Interviewer: The target is a TIGR03086 family protein from Curtobacterium: MATDWIRLQSLAVAEFGRRVAAVTDWDASTPDSEWTTRDLVTHVIDEQRWIPKLLTGCDYAQAEADLEPIGQDLASEWAKFATAATSAWQKAPADTSVHLSTDVVRADQYLTEQTSDITIHTWDLARATGTDEALPDELVRAVWEYFEPQIHDLAATGLYAAPVEVDDDAPLQVRLLAVTGRDARVKA

The starting minibinder is: SEALDRAIRRVENAFTSVDYDVRYEEAKKVAEALGMTEDMKRRLEDVKERLREAFKILRKRLDENNR

Structure prediction before any mutation:
């Protein structure tokens, strides 16, 4: 059966939202070494606010000109922008041209990458808030199956960092995070 | 240009191609504010070329999965 990335996108949004609701210290550090919790959540909100604009097929400059600003109440802003993005995914044809800053991609590629990004950042946020780090098994499996077969080719671009080494029998989530350069075995 | 160095480090901390694309644009805006010297152009073009290669790899995998 083909992977249903529209449904997985909704699941990923719900999982990130549960961790946004748990934030009590917006200045806490995150596994992304340059980011506080505020920076992380703002970044993921920013990714969502672009989605409805880019899915119209317009060029990058037009999408940027049409962006709504992000307000100060990040929990409310997350809910607003994530809802708008989820609605946009359900309406957009899979072959819509998405004009990113660096390349033009199809909407199905954009969906898969955005869903994967939210999934990985949900773990970052869970770690930053000291909350449940377990990601849904089906999200972990889908993201793993998407990235794992091509990780060596991606590394050869020189852009992707070397994976953290973990045992082949480690839990799948630990293995997925390791290929992203994240060591889930280290205490928060 | 310490500001550009920091912005490029943020790009290098990403994993997904969409996260890279967003961080690349942030770095480009920093370089534009600083006057976009030839060295800055060269650094940004290198990041962009690597990201376009990554998009191609990921596109091929997605096409294989959607057959």
């Amino acid at each position: 059966m083909a992977t249903d990335w529209i449904r997985l996108q909704s699941l990923a949004v719900a999982e990130f939202g549960r961790r946004v609701a748990a934030v009590t210290d917006w200045d806490a550090s995150t596994p992304d070494s340059e980011w506080t919790t505020r920076d992380l959540v703002t970044h993921v909100i920013d990714e969502q606010r672009w989605i409805p604009k880019l899915l119209t097929g317009c060029d990058y400059a037009q999408a940027e000109a049409d962006l709504e600003p992000i307000g100060q109440d990040l929990a409310s802003e997350w809910a607003k922008f994530a809802t708008a993005a989820t609605s946009a995914w359900q309406k957009a044809p899979a072959d819509t041209s998405v004009h990113l800053s660096t390349d033009v991609v199809r909407a199905d590629q954009y969906l898969t990458e955005q869903t994967s990004d939210i999934t990985i950042h949900t773990w970052d946020l869970a770690r930053a808030t000291g909350t449940d780090e377990a990601l849904p098994d089906e999200l972990v499996r889908a993201v793993w199956e998407y990235f794992e077969p091509q990780i060596h080719d991606l590394a050869a671009t020189g852009l992707y960092a070397a994976p953290v080494e973990v045992d082949d029998d480690a839990p799948l989530q630990v293995r997925l995070l390791a290929v992203t350069g994240r060591d889930a075995r280290v205490k928060a | 240009s310490e500001a550009l160095d920091r912005a490029i480090r943020r790009v290098e901390n990403a994993f997904t191609s969409v996260d890279y694309d967003v961080r690349y644009e942030e770095a480009k805006k920093v370089a534009e504010a600083l006057g976009m010297t030839e060295d800055m152009k060269r650094r940004l073009e290198d990041v962009k070329e690597r990201l376009r290669e990554a998009f191609k790899i990921l596109r091929k995998r997605l096409d294989e999965n959607n057959r």

Designer: All structures and binding outcomes here are computed predictions, not measurements.

Interviewer: Binder S17 hydrogen-bonds to target E113, while binder R50 lies against target T157 and L159 and bonds to the G158 backbone. After S17H+R50T, is binding predicted to be more or less avid?

Designer: Far less avid, it seems, with no reliable placement on the target. Histidine may crowd serine's site, or threonine may lack arginine's reach.

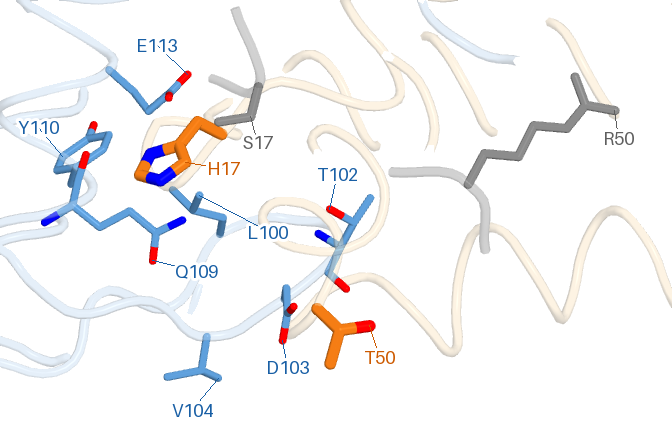
S17H+R50T overlaid on the starting pose near target Y110 and E113, with old side chains gray, new ones orange and target residues blue. Each close-up shows one of several predicted models, with close polar atoms joined by dashes; the text counts only contacts that most of the models share.

Interviewer: Binder L58 rests against target Y146, F147, Q150 and L154; binder R59 only grazes target R106 and Q109. Briefly: L58S+R59D and predicted binding?

Designer: Impairs it badly, leaving no convincing complex. Small, polar serine probably underfills that largely hydrophobic patch, though the charge reversal could contribute.

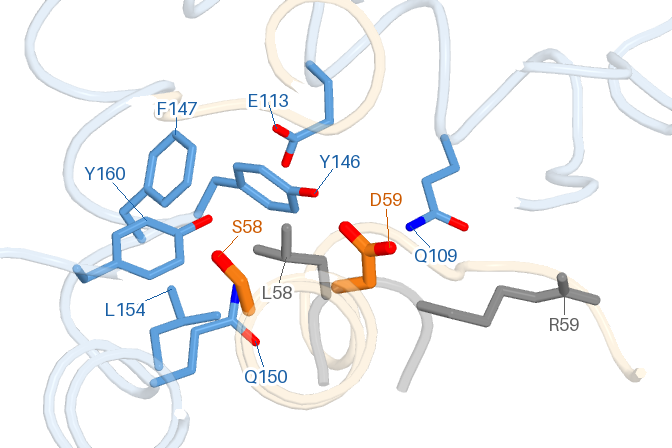
L58S+R59D overlaid on the starting pose near target Y146, F147 and L154.

Interviewer: Binder Y20 lies along target L159 and Y160, bonding to the L159 backbone. Binder D21 meets target L100 and hydrogen-bonds to S101 and T102. Tell me if Y20R+D21N compromises predicted binding.

Designer: It doesn't; it strengthens it, and this candidate becomes the current lead. R20 keeps tyrosine's contacts, and N21 still bonds to target S101 and T102. Arginine's charge may suit this acidic target, but the contacts don't explain the gain: some even disappear, including binder R50's bond to target G158.

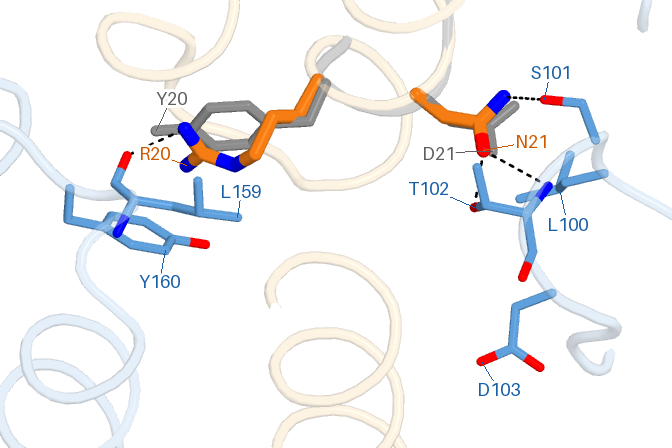
Y20R+D21N with target S101, T102, L159 and Y160.

Interviewer: Binder E12 skims target L159, Y160 and A161, and binder S17 retains a backbone bond to target E113. Should E12Y+S17N be considered a predicted gain-of-binding variant?

Designer: No, it loses heavily, and its position on the target is uncertain. Both substitutions at 17 add bulk, suggesting limited room there, although neither comes alone.

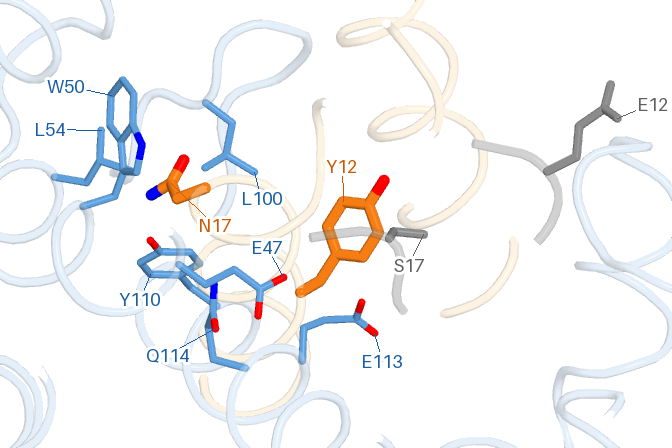
E12Y+S17N overlaid on the lead's pose near target Y110, E113 and Q114.

Interviewer: Binder F15, in a loop, nestles against target I120, F147 and T180, its backbone bonded to Y160. Binder E25 touches target Y60 and bonds to S101. Does F15N+E25S make modelled binding more or less avid?

Designer: Much less avid. N15 hydrogen-bonds to target D117, H121 and R182 but leaves F147 and T180, while S25 bonds to Y60 instead of S101. Binder T16 also loses its bond to target D117. New polar contacts probably cannot repay the loss of a buried aromatic ring.

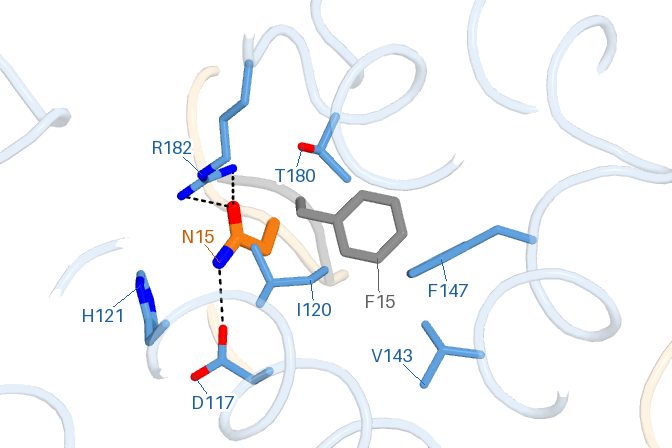
F15N with target D117, I120, H121, F147 and R182.

Interviewer: Binder F55 sits against target L100, D103 and V105, with a backbone bond to Q109. Binder R59 remains peripheral, near target R106. What does F55Y+R59F do to predicted binding?

Designer: Impairs it sharply. Y55 bonds to target T102 but gives up V105 and Q109, which F59 now touches. The added hydroxyl may pull the ring out of its seat, or F59 may compete for the space.

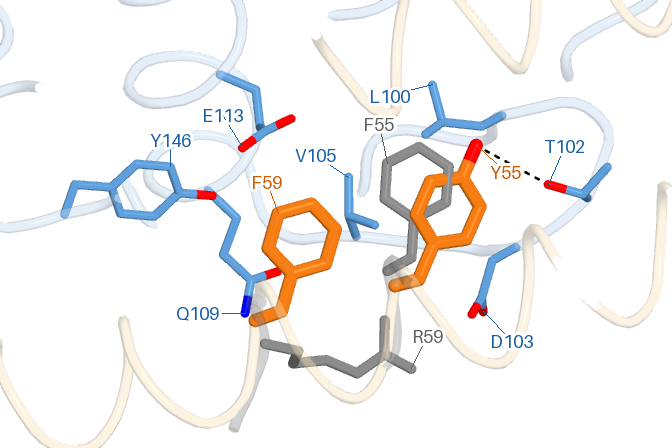
F55Y+R59F with target L100, T102, V105 and Q109.

Interviewer: Binder V18 fits against target Y110, E113 and Q114. Binder D19 hydrogen-bonds to target H43 and H121, close to the acidic E47 and D117. Tell me if V18R+D19R compromises modelled binding.

Designer: Yes, severely; no dependable arrangement emerges. Positive charge looks attractive beside those acids, but long arginines may not fit, and the aspartate that pairs with the histidines is gone.

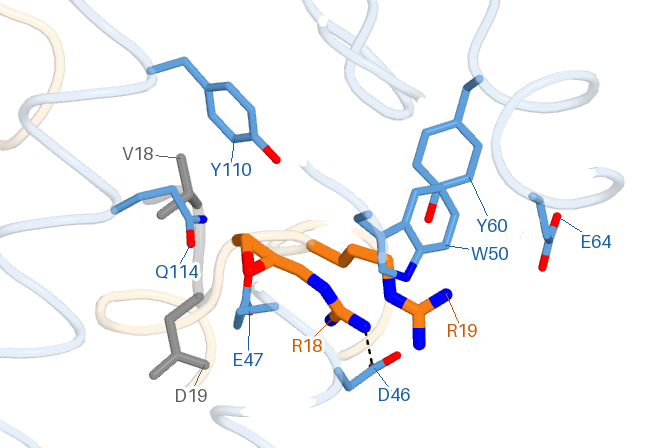
V18R+D19R with target D46, E47, Y110 and Q114.

Interviewer: Binder R61 leans on target P149 and Q150, while binder R59 brushes target R106 and Q109. Is R59Q+R61M predicted to gain binding?

Designer: No, it loses a great deal, and the complex is poorly defined. Such modest contacts hardly explain that, although removing positive charges could matter against an acidic target.

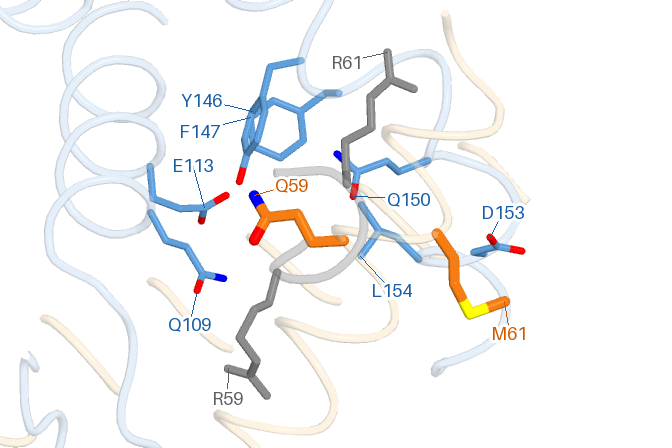
R59Q+R61M overlaid on the lead's pose near target Q109, Q150 and D153.

Interviewer: Binder R23 forms a salt bridge with target D32 and lies against W35; binder K48 touches target T102. After R23I+K48G, is more or less avid binding expected?

Designer: Far less, with no trustworthy docking. Isoleucine cannot make the salt bridge, and glycine may loosen the binder's third helix.

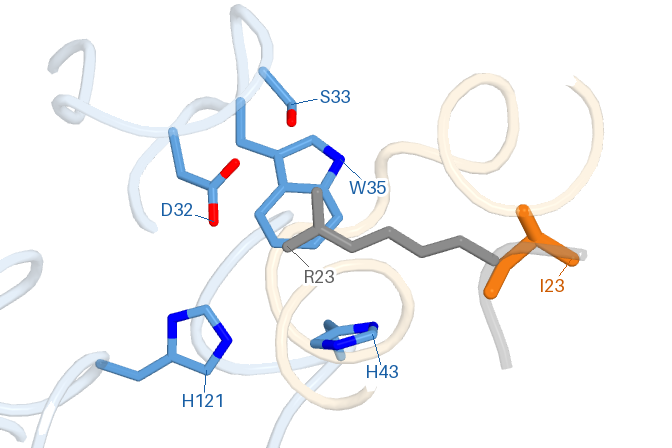
R23I overlaid on the lead's pose near target D32 and W35.

Interviewer: Binder F55 still contacts target L100, D103 and V105, and binder R61 target P149 and Q150. Briefly: F55H+R61T and modelled binding?

Designer: Impairs it greatly; the binder finds no clear position. Histidine, like tyrosine, is more polar than phenylalanine, so this site may prefer a nonpolar ring. Losing R61 could matter too.

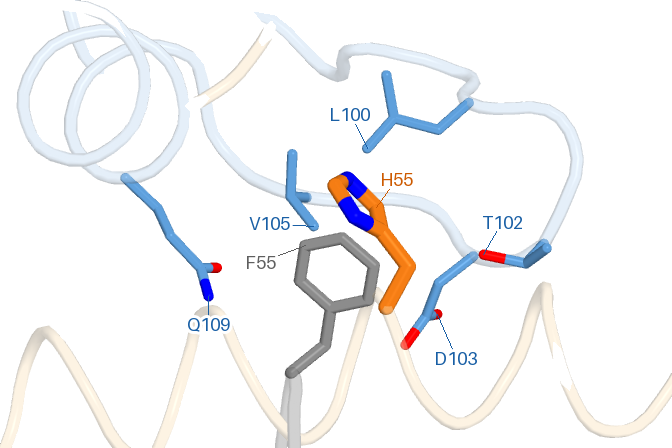
F55H overlaid on the lead's pose near target L100, D103 and V105.

Interviewer: Binder Y24 rests on target T102, and binder V47 just reaches target L159. Does Y24P+V47P compromise predicted binding?

Designer: Yes, drastically, and no credible complex remains. Both positions lie within helices, where proline breaks backbone hydrogen bonding, so the binder's fold probably suffers.

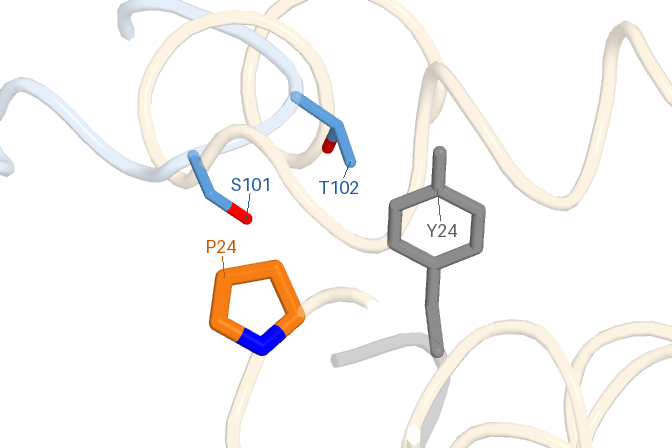
Y24P overlaid on the lead's pose near target S101 and T102.

Interviewer: Binder N21 hydrogen-bonds to target S101 and T102, and binder L51 touches T102 as well. Should N21D+L51I count as a predicted gain-of-binding variant?

Designer: Yes, it gains binding and becomes the current lead, keeping R20. The restored D21 reaches target L100 and the S101 backbone again, while I51 stays against T102. Binder F55 adds contact with target E113, and binder L58 with target Q150. Aspartate may grip this loop better, or branched isoleucine may seat the helix more snugly.

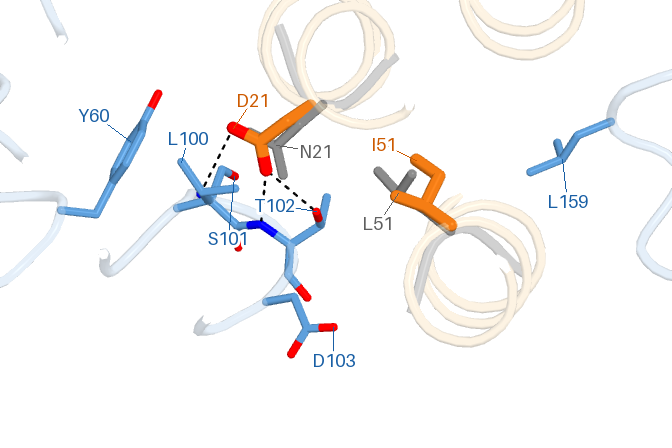
N21D+L51I with target L100, S101 and T102.

Interviewer: Binder D19 bonds to target H43 and H121, and binder L58 covers target Y146, F147, Q150 and L154. With D19I+L58A, is modelled binding more or less avid?

Designer: Much less avid, with no settled pose. Isoleucine's side chain cannot hydrogen-bond to the histidines, and alanine, like serine, probably leaves a gap at 58. Either could be responsible.

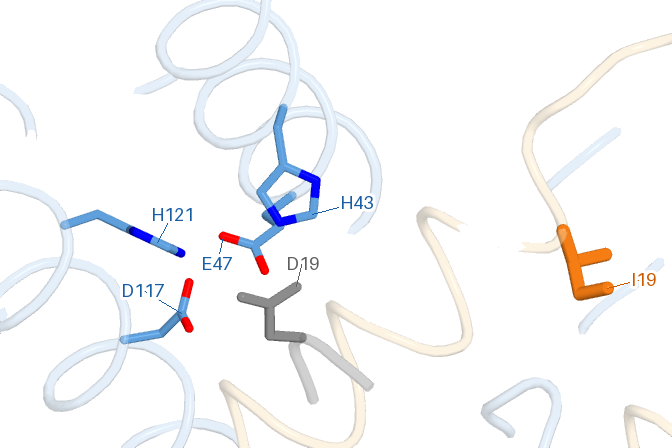
D19I overlaid on the lead's pose near target H43, E47, D117 and H121.

Interviewer: Binder K29 only brushes target E64, while binder L58 occupies that same patch by target Y146 and F147. K29S+L58H and predicted binding?

Designer: Essentially no effect, so the current lead stays. S29 makes no lasting target contact. H58 keeps target Y146, F147 and L154, reaches E113, and hydrogen-bonds to Y146 and Q150. This suggests position 58 accepts some polarity if the side chain fills the space.

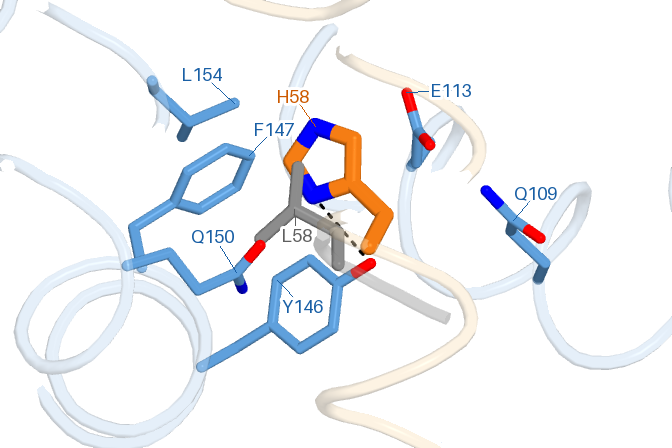
L58H with target E113, Y146, F147, Q150 and L154.

Interviewer: Binder R50 lies across target T157 and L159. Binder R52 bonds to the target's T102 backbone and forms a salt bridge with D103. Tell me if R50S+R52I compromises predicted binding.

Designer: Yes, severely, and the binder cannot be placed with confidence. Serine, like threonine, is probably too short at 50, and isoleucine cannot replace R52's polar contacts.

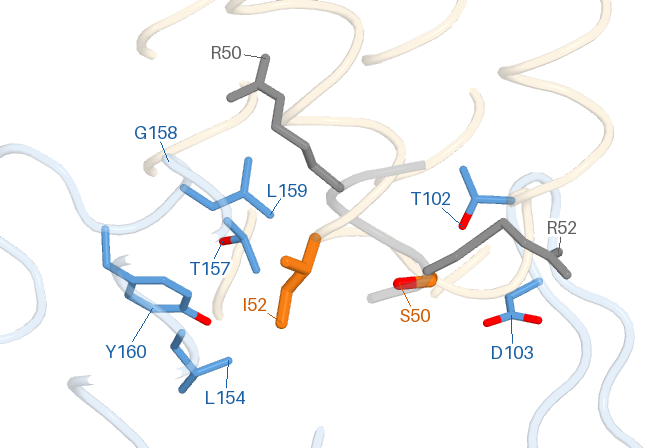
R50S+R52I overlaid on the lead's pose near target T102, D103, T157 and L159.

Interviewer: Which design comes out best?

Designer: The one carrying Y20R+L51I, with position 21 back to aspartate. It is predicted to bind far better than the start, with a confidently modelled interface, though neither mutation's contribution is isolated. Its sequence is: SEALDRAIRRVENAFTSVDRDVRYEEAKKVAEALGMTEDMKRRLEDVKERIREAFKILRKRLDENNR

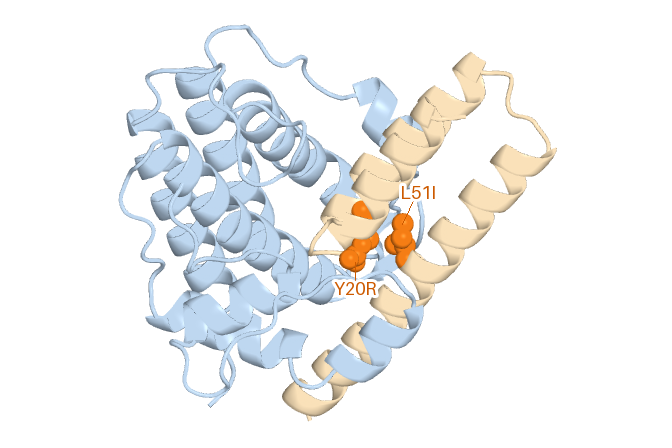
The final complex, target pale blue and binder pale orange, with the Y20R and L51I side chains as orange spheres.

Interviewer: What does this target want from a binder?

Designer: The mutations come in pairs, so each preference is an inference. The predictions favor nonpolar rings at binder positions 15, against target I120 and F147, and 55, against target L100 and V105. Binder position 58 wants enough bulk, leucine or histidine, to cover target Y146, F147 and L154.

In the binder's second helix, they favor compact S17 and V18 beside target E113, D19 for target H43 and H121, R20 along target L159 and Y160, and D21 for target S101 and T102, which binder I51 also touches. Binder R23 and R52 supply salt bridges to target D32 and D103, and binder R50 reaches target T157 and L159. Binder K29 looks dispensable.

The predictions argue against shrinking the hydrophobic anchors, enlarging positions 17 and 18, replacing D19, stripping away arginines, including R59 and R61, and putting proline or glycine into the helices.